The surface we are looking at belongs to a bacterial Roadblock/LAMTOR2 domain-containing protein: an exposed strand edge, the helix beside it, and the loop between them. A 68-residue minibinder covers it, pairing its third strand with that edge and laying its first helix against the target's helix.

Here is the target: MERVKELLEAMKEEMPGFVAAALVEKEEGLTVAEARHDPDYDIAITSAYSVELMRAQERALLALGEPESDAEILGITPKFYFFTAPLSGTSFYLHVVLAKEKGTLGLLFAYLKKYNRLLSQALIQWQSA

And here is the starting binder: DERKRELIEAQAQADIEVFLKRREEEGPEYEFELDSIPTDDPNILIFLLRAESDGGRIFEWLVKVRLH

Structure prediction before any mutation:
């Protein structure tokens, strides 16, 4: 779990416009780790809503005969991007909030691809221990 | 196939409509538009859902579905 927390802190330091990130366990909706650039930002509100949407979409995929398929959701508002995705091979969602004026969508996706891979690997190793 | 794509898209819109209704209990009515975005991989579906209110408030969701 220390490696996971290190990766979240690295995201905070590296990603332009980073506001906050949370790692949420799918089954119970439990936030197991977080990082905040703004300590007053309450990421629990946006992560809870985003996790509900992810669960609903995963239920729909199951009902349509696609249990191995997954979804990623990027919410776009005037000030923020809200990104949520499953971490492959794990029981976790990653939820990230970014300020739009500080970054670009292309950089956002590049960093998210990097950290999705690293966090997934770290979580798989942690669960195997 | 195209029928499955339409069902996936319709369900995503329905879920987001419920989400907005819950979030804004006394909020405005939203008009929804969905645009399917072409991809090079038939197993990757991308679509943009846009909700606009009478007051000009806009929310957008970019949804990516990776099929098995």
């Amino acid at each position: 779990m220390e490696r996971v927390k290190e990766l979240l802190e690295a995201m905070k330091e590296e990603m332009p416009g980073f506001v906050a990130a949370a790692l949420v366990e799918k089954e119970e909706g439990l936030t197991v780790a977080e990082a905040r650039h703004d300590p007053d930002y309450d990421i629990a509100i946006t992560s809870a809503y985003s996790v509900e949407l992810m669960r609903a979409q995963e239920r729909a995929l199951l009902a349509l005969g696609e249990p191995e398929s997954d979804a990623e959701i990027l919410g776009i508002t005037p000030k923020f991007y809200f990104f949520t995705a499953p971490l492959s091979g794990t029981s976790f969602y990653l939820h990230v909030v970014l300020a739009k004026e500080k970054g670009t969508l292309g950089l956002l996706f590049a960093y998210l691809k990097k950290y999705n891979r690293l966090l997934s690997q770290a979580l798989i190793q942690w669960q195997s221990a | 196939d195209e029928r499955k794509r339409e069902l996936i898209e319709a369900q995503a819109q329905a879920d987001i409509e419920v989400f907005l209704k819950r979030r804004e209990e006394e909020g405005p009515e939203y008009e929804f538009e969905l645009d399917s975005i072409p991809t090079d991989d038939p197993n990757i579906l991308i679509f943009l859902l846009r909700a606009e209110s009478d007051g000009g408030r806009i929310f957008e969701w970019l949804v990516k579905v990776r099929l098995h």

Every structure and every verdict on binding comes from a prediction, with nothing measured. All mutations are in the binder, and each mutant is built from, and compared with, the working design, meaning the best so far.

We begin with Glu60His, in the pairing strand, and predicted affinity is lower. Either residue rests against the target's Ile76 and shares a backbone hydrogen bond with it, so the contacts offer no clear explanation.

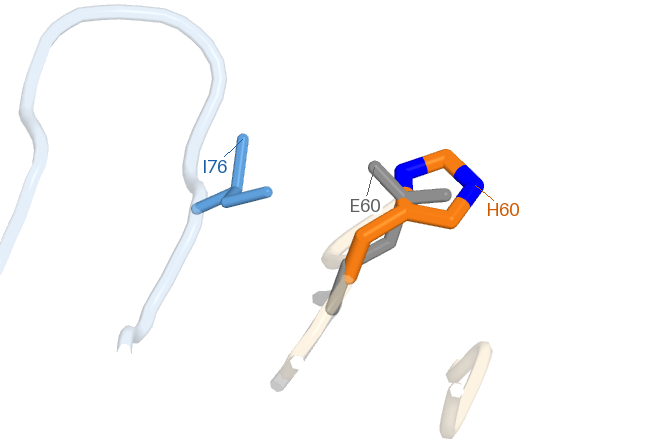
Glu60His beside target Ile76, with the old side chain gray, the new one orange and target residues blue. Dashes in these pictures mark polar contacts in a single prediction; some don't hold up in repeat predictions, and the text doesn't count them.

Leu7Asn in the helix, together with Leu62Ser in the strand, is strongly disfavored by the calculation. The leucines had covered the target's Leu64 and Leu74 respectively, and the mutant cannot be placed reliably at all. Losing hydrophobic cover is a plausible cause, though we cannot divide the blame.

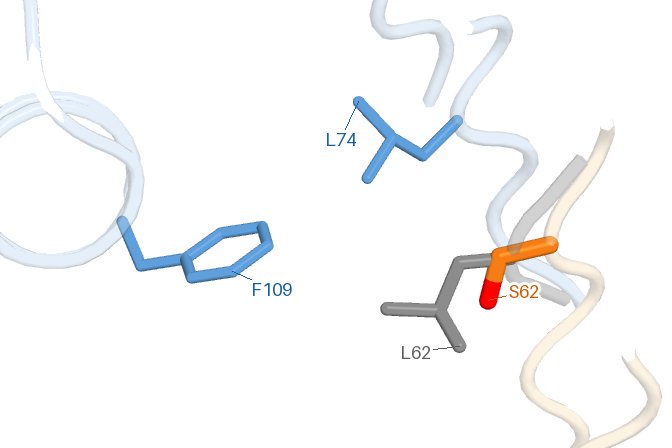
Leu62Ser with target Leu74 and Phe109.

With Ala12Ser in the helix and Leu67Gln in the tail, the modelled interface deteriorates. Ser12 gains a hydrogen bond to target Gln57, Gln67 trades packing against target Glu66 for a hydrogen bond, and binder His68 loses its backbone bond to target Ser69. New hydrogen bonds may gain little when water can satisfy the same groups.

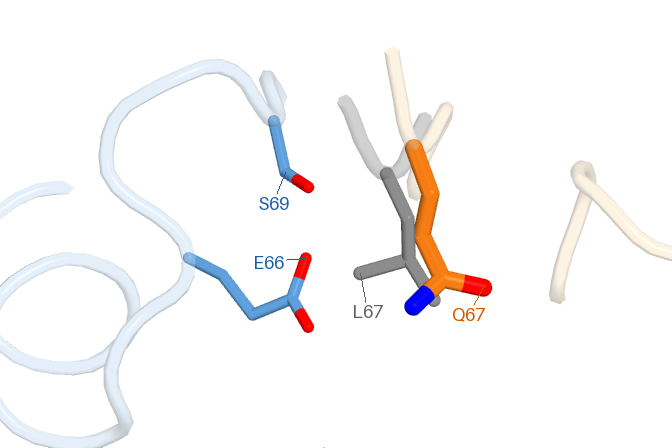
Leu67Gln with target Glu66 and Ser69.

Trp61Phe, in the strand, gives higher predicted affinity. Both rings lie over the target's Gly75, where the absence of a side chain leaves the backbone accessible. The smaller ring may simply fit more comfortably, and Phe61 enters the working design.

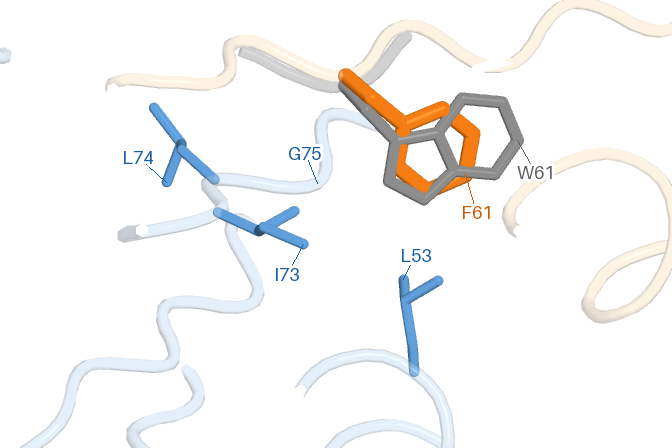
Trp61Phe with target Leu53, Ile73, Leu74 and Gly75.

Further along the strand, Lys64Gly makes predicted affinity much lower. The backbone bond to target Glu72 survives, and binder Val65 even gains contact with target Ala71. The cost may lie in glycine's flexibility, which tends to destabilize strands.

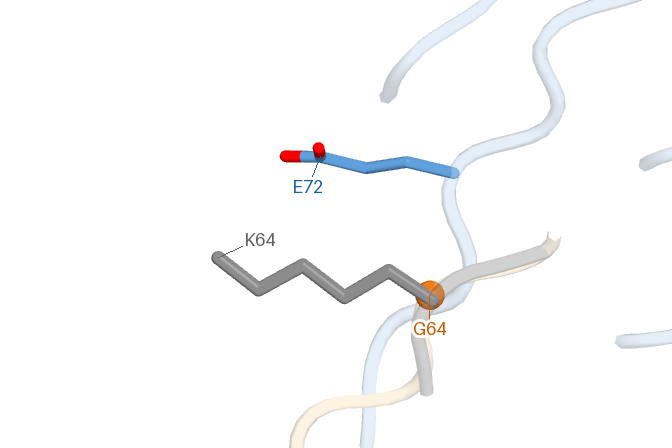
Lys64Gly opposite target Glu72.

The strand pair Phe61Tyr and Arg66Leu is disfavored. Tyr61 still covers target Gly75, while Leu66 keeps the backbone pairing with target Asp70 but loses a hydrogen bond to target Ser69. That loss, the missing positive charge near an acidic stretch, or the added hydroxyl could each matter.

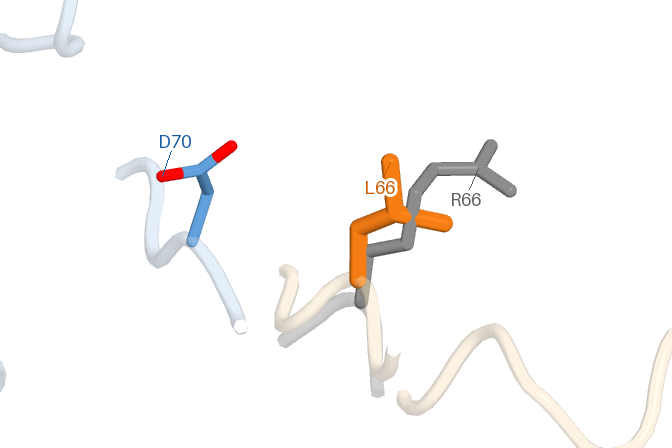
Arg66Leu opposite target Asp70.

Now take Phe61Met: the modelled interface deteriorates. The side chain shifts from the target's Gly75 to its Leu53 and Ile73, which lose their contacts with binder Ile16 and Val63. Methionine seems to compete with its own neighbors.

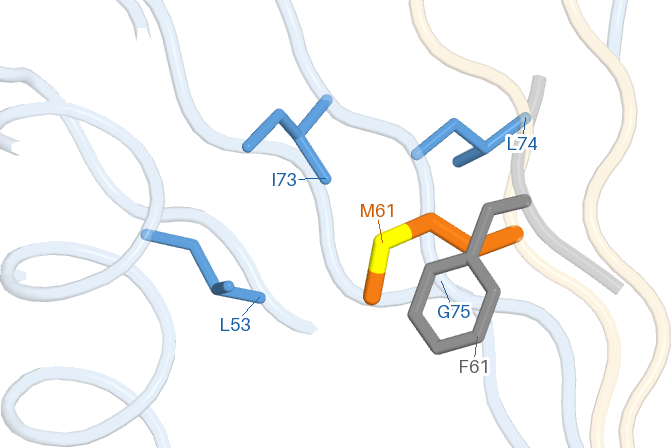
Phe61Met with target Leu53, Ile73, Leu74 and Gly75.

For Lys64Tyr, predicted affinity is lower. Tyrosine keeps the backbone bond to target Glu72 and adds packing against it. Like glycine, though, it removes a positive charge opposite that glutamate, which may contribute to both results.

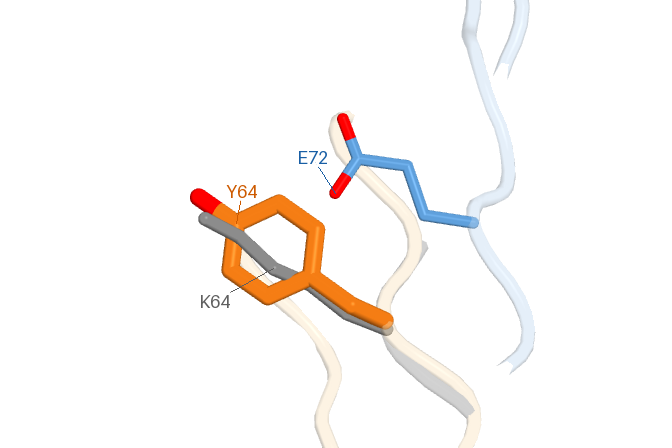
Lys64Tyr opposite target Glu72.

Glu60Asp leaves predicted affinity about the same. The shorter acid preserves the charge, the packing on target Ile76 and the backbone bond to it. The working design keeps Glu60.

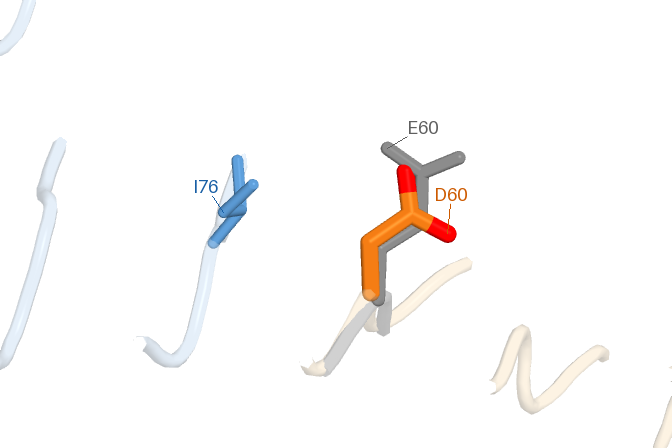
Glu60Asp beside target Ile76.

Val63Glu, in the middle of the strand, is disfavored by the calculation. Valine sits against target Ile73; glutamate retains that contact and reaches target Gln57 with a hydrogen bond. That probably fails to repay the cost of bringing a charge into hydrophobic surroundings.

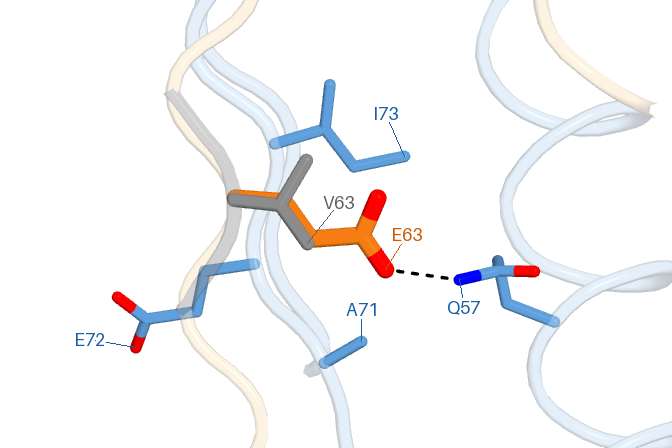
Val63Glu with target Gln57, Ala71, Glu72 and Ile73.

Combine Glu60His with His68Arg, at the tip of the tail, and the modelled interface improves. Position 60 keeps its contacts. Arg68 still lies against target Glu68 and bonds to target Ser69, and it adds a salt bridge to target Asp70. In the binder's helix, Asp15 gains a hydrogen bond to target Gln57, and Arg22 meets target Tyr49. Since Glu60His alone was disfavored earlier, arginine is the likelier contributor, but it is not tested separately. Both mutations carry forward.

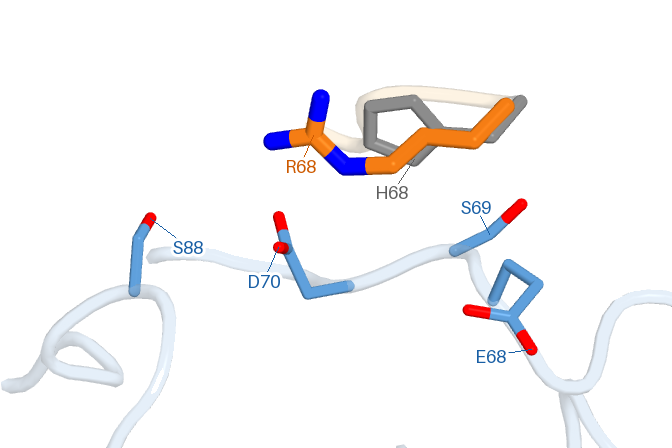
His68Arg with target Glu68, Ser69, Asp70 and Ser88.

Ile58Trp, near the start of the strand, is favored by the calculation. Isoleucine only grazed target Pro78, whereas tryptophan spreads across the target's Ile76, Thr77 and Pro78. Next door, binder Phe59 gains contact with target Gly75, Ile76 and Phe82. This broader packing apparently outweighs what is lost: the new bond from binder Asp15, and the packing of binder Phe61 and Leu62 on target Gly75 and Phe109. Trp58 joins the working design.

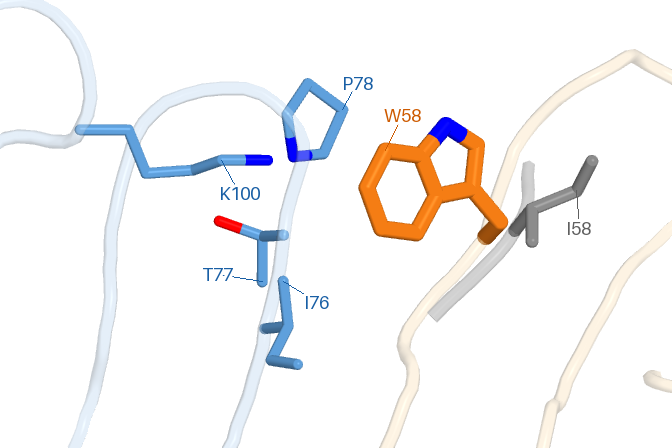
Ile58Trp with target Ile76, Thr77, Pro78 and Lys100.

With Gln11Glu in the helix and Phe61Tyr in the strand, predicted affinity is much lower. Position 11 stays against target Ala60. Where Phe61 now only brushes the target, tyrosine presses on its Leu53, Ile73 and Gly75. Binder Phe59 and Arg22 both lose packing, which suggests crowding.

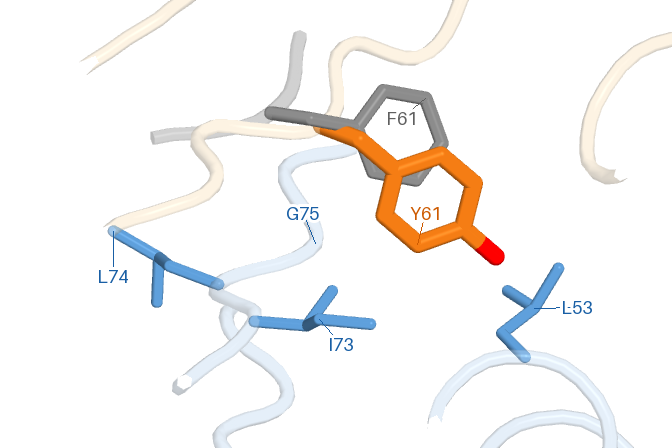
Phe61Tyr, from the double mutant, with target Leu53, Ile73, Leu74 and Gly75.

What about Phe61Tyr alone? It is strongly disfavored, so a large drop does not require Gln11Glu. Tyrosine makes the same contacts as before, and binder Arg22 again leaves target Tyr49. The only chemical difference is a hydroxyl, which this tight, nonpolar site presumably accommodates poorly.

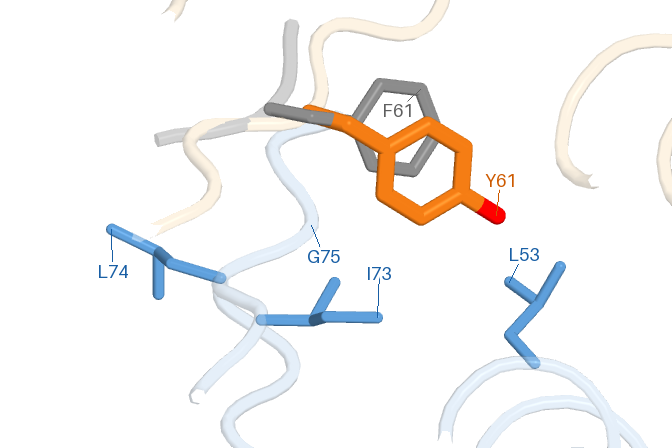
Phe61Tyr alone, with target Leu53, Ile73, Leu74 and Gly75.

Back in the helix, Ala12Arg makes the modelled interface deteriorate sharply. Alanine hardly reached target Gln57; arginine leans on it, and the binder shifts. Its Phe59 and Phe61 meet target Tyr49, while its Lys4 and Ile8 lose their packing on target Glu66 and Leu61. There seems to be too little room between the helices for so long a side chain.

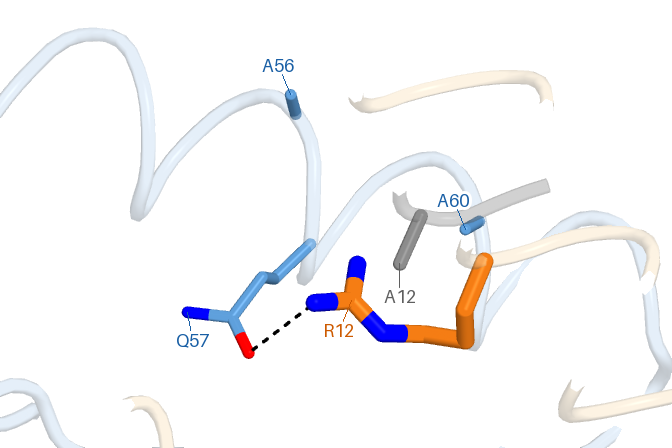
Ala12Arg with target Ala56, Gln57 and Ala60, the old binder overlaid on the new pose.

The calculation strongly disfavors the helix mutation Asp15Asn paired with Phe61Ile. Asn15 stays against target Ala56 and adds a hydrogen bond to its backbone. Ile61 merely skims target Leu74, and binder Phe59 and Arg22 lose packing. The ring at 61 may support its neighbors, although either mutation could be responsible.

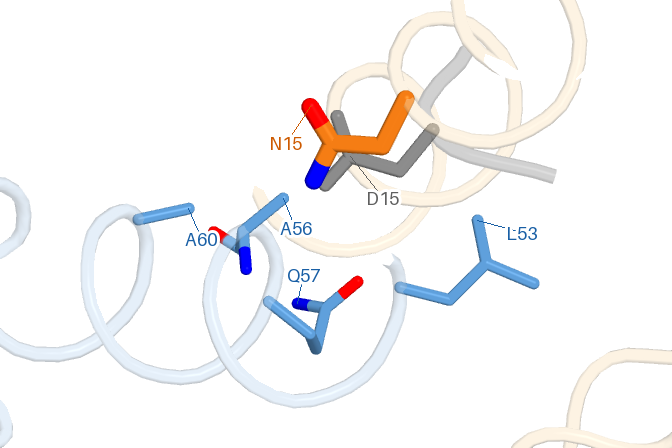
Asp15Asn with target Leu53, Ala56, Gln57 and Ala60.

Phe59Asn, in the strand, lowers predicted affinity. Phenylalanine covered the target's Gly75, Ile76, Thr77 and Phe82, and the small polar replacement scarcely reaches that patch. Binder Phe61 settles back onto target Gly75, apparently without making up the difference.

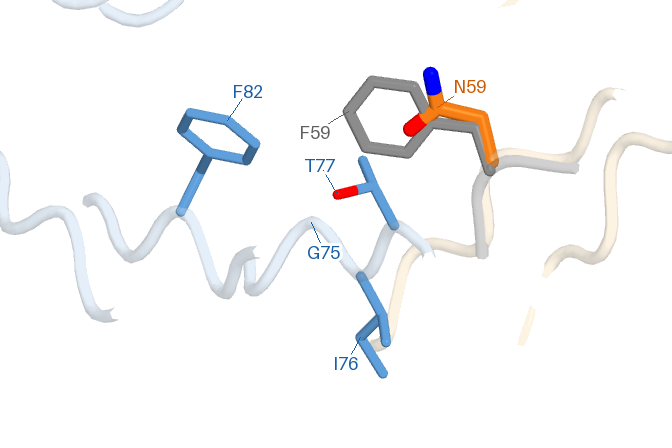
Phe59Asn with target Gly75, Ile76, Thr77 and Phe82.

For Ile8Met, in the helix, predicted affinity is far lower. Methionine keeps contact with target Leu61 and adds target Leu64, while binder Arg22 comes away from target Tyr49. These changes do not readily explain so large a drop.

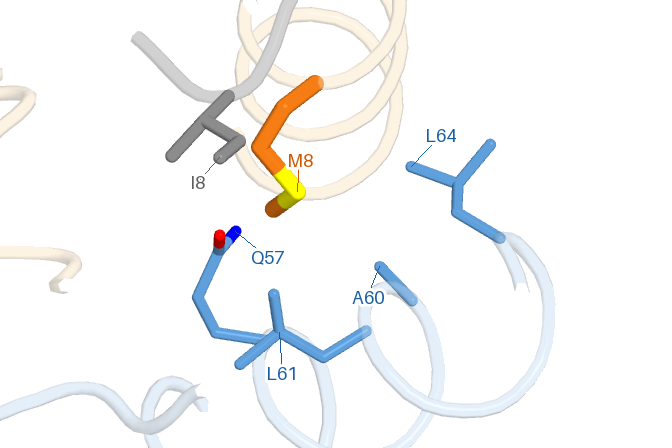
Ile8Met with target Gln57, Ala60, Leu61 and Leu64.

With Lys4Pro and Ile16Leu, both in the helix, the modelled interface deteriorates greatly. Proline gives up lysine's packing and salt bridge with target Glu66, and may also distort the helix. Leu16 stays on target Leu53, while binder Arg22 and Phe59 lose packing. Proline is the natural suspect, but the pair leaves that unproven.

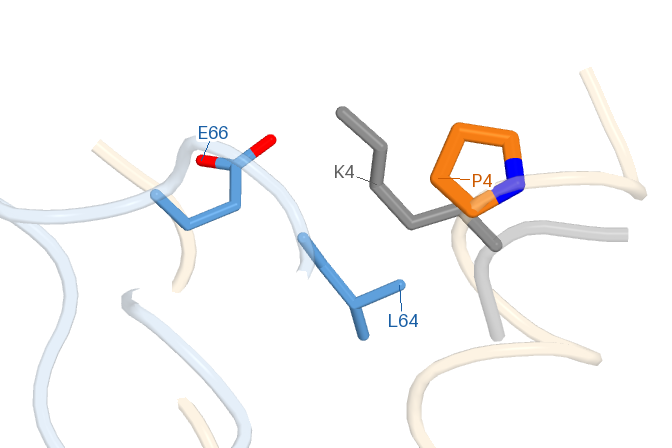
Lys4Pro with target Leu64 and Glu66.

The best design overall therefore carries Ile58Trp, Glu60His, Trp61Phe and His68Arg. Its predicted affinity is much higher than the starting binder's, and its interface is modelled with confidence.

Here is its sequence: DERKRELIEAQAQADIEVFLKRREEEGPEYEFELDSIPTDDPNILIFLLRAESDGGRWFHFLVKVRLR

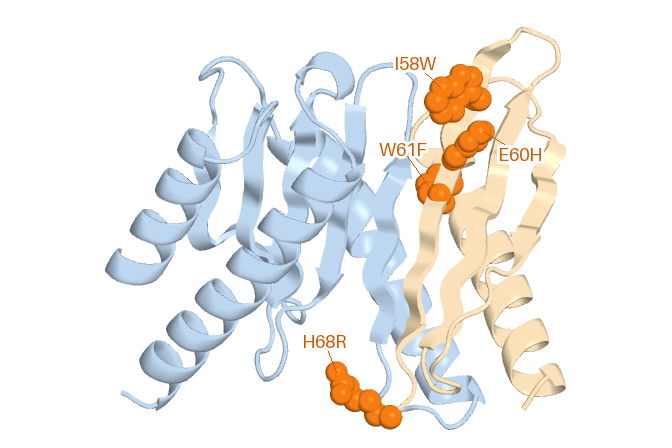
The final complex, with the target pale blue, the binder pale orange and the mutated side chains as orange spheres.

So what does this target want? The predictions favor a binder strand whose backbone, at positions 60, 62, 64 and 66, pairs with the target's Ile76, Leu74, Glu72 and Asp70. At one end they favor broad aromatics, Trp58 and Phe59, over the patch around target Thr77. In the middle they prefer phenylalanine at binder position 61 and nonpolar residues at 63 and probably 62. Toward the target's acidic loop and strand they appear to favor positive charge, supplied by binder Lys4, Lys64, Arg66 and Arg68, though much of that evidence comes from paired mutations.

Along the binder's helix, the favored design keeps Leu7, Ile8, Ile16 and Phe19 against the target's leucines, a small alanine at 12, and Arg22 against target Tyr49 and Glu52. The predictions argue against glycine at binder position 64, a hydroxyl on the ring at 61, an acid at 63, methionine at 8 and a long side chain at 12. They also caution against trading nonpolar packing for hydrogen bonds, since an added contact often comes with lower predicted affinity.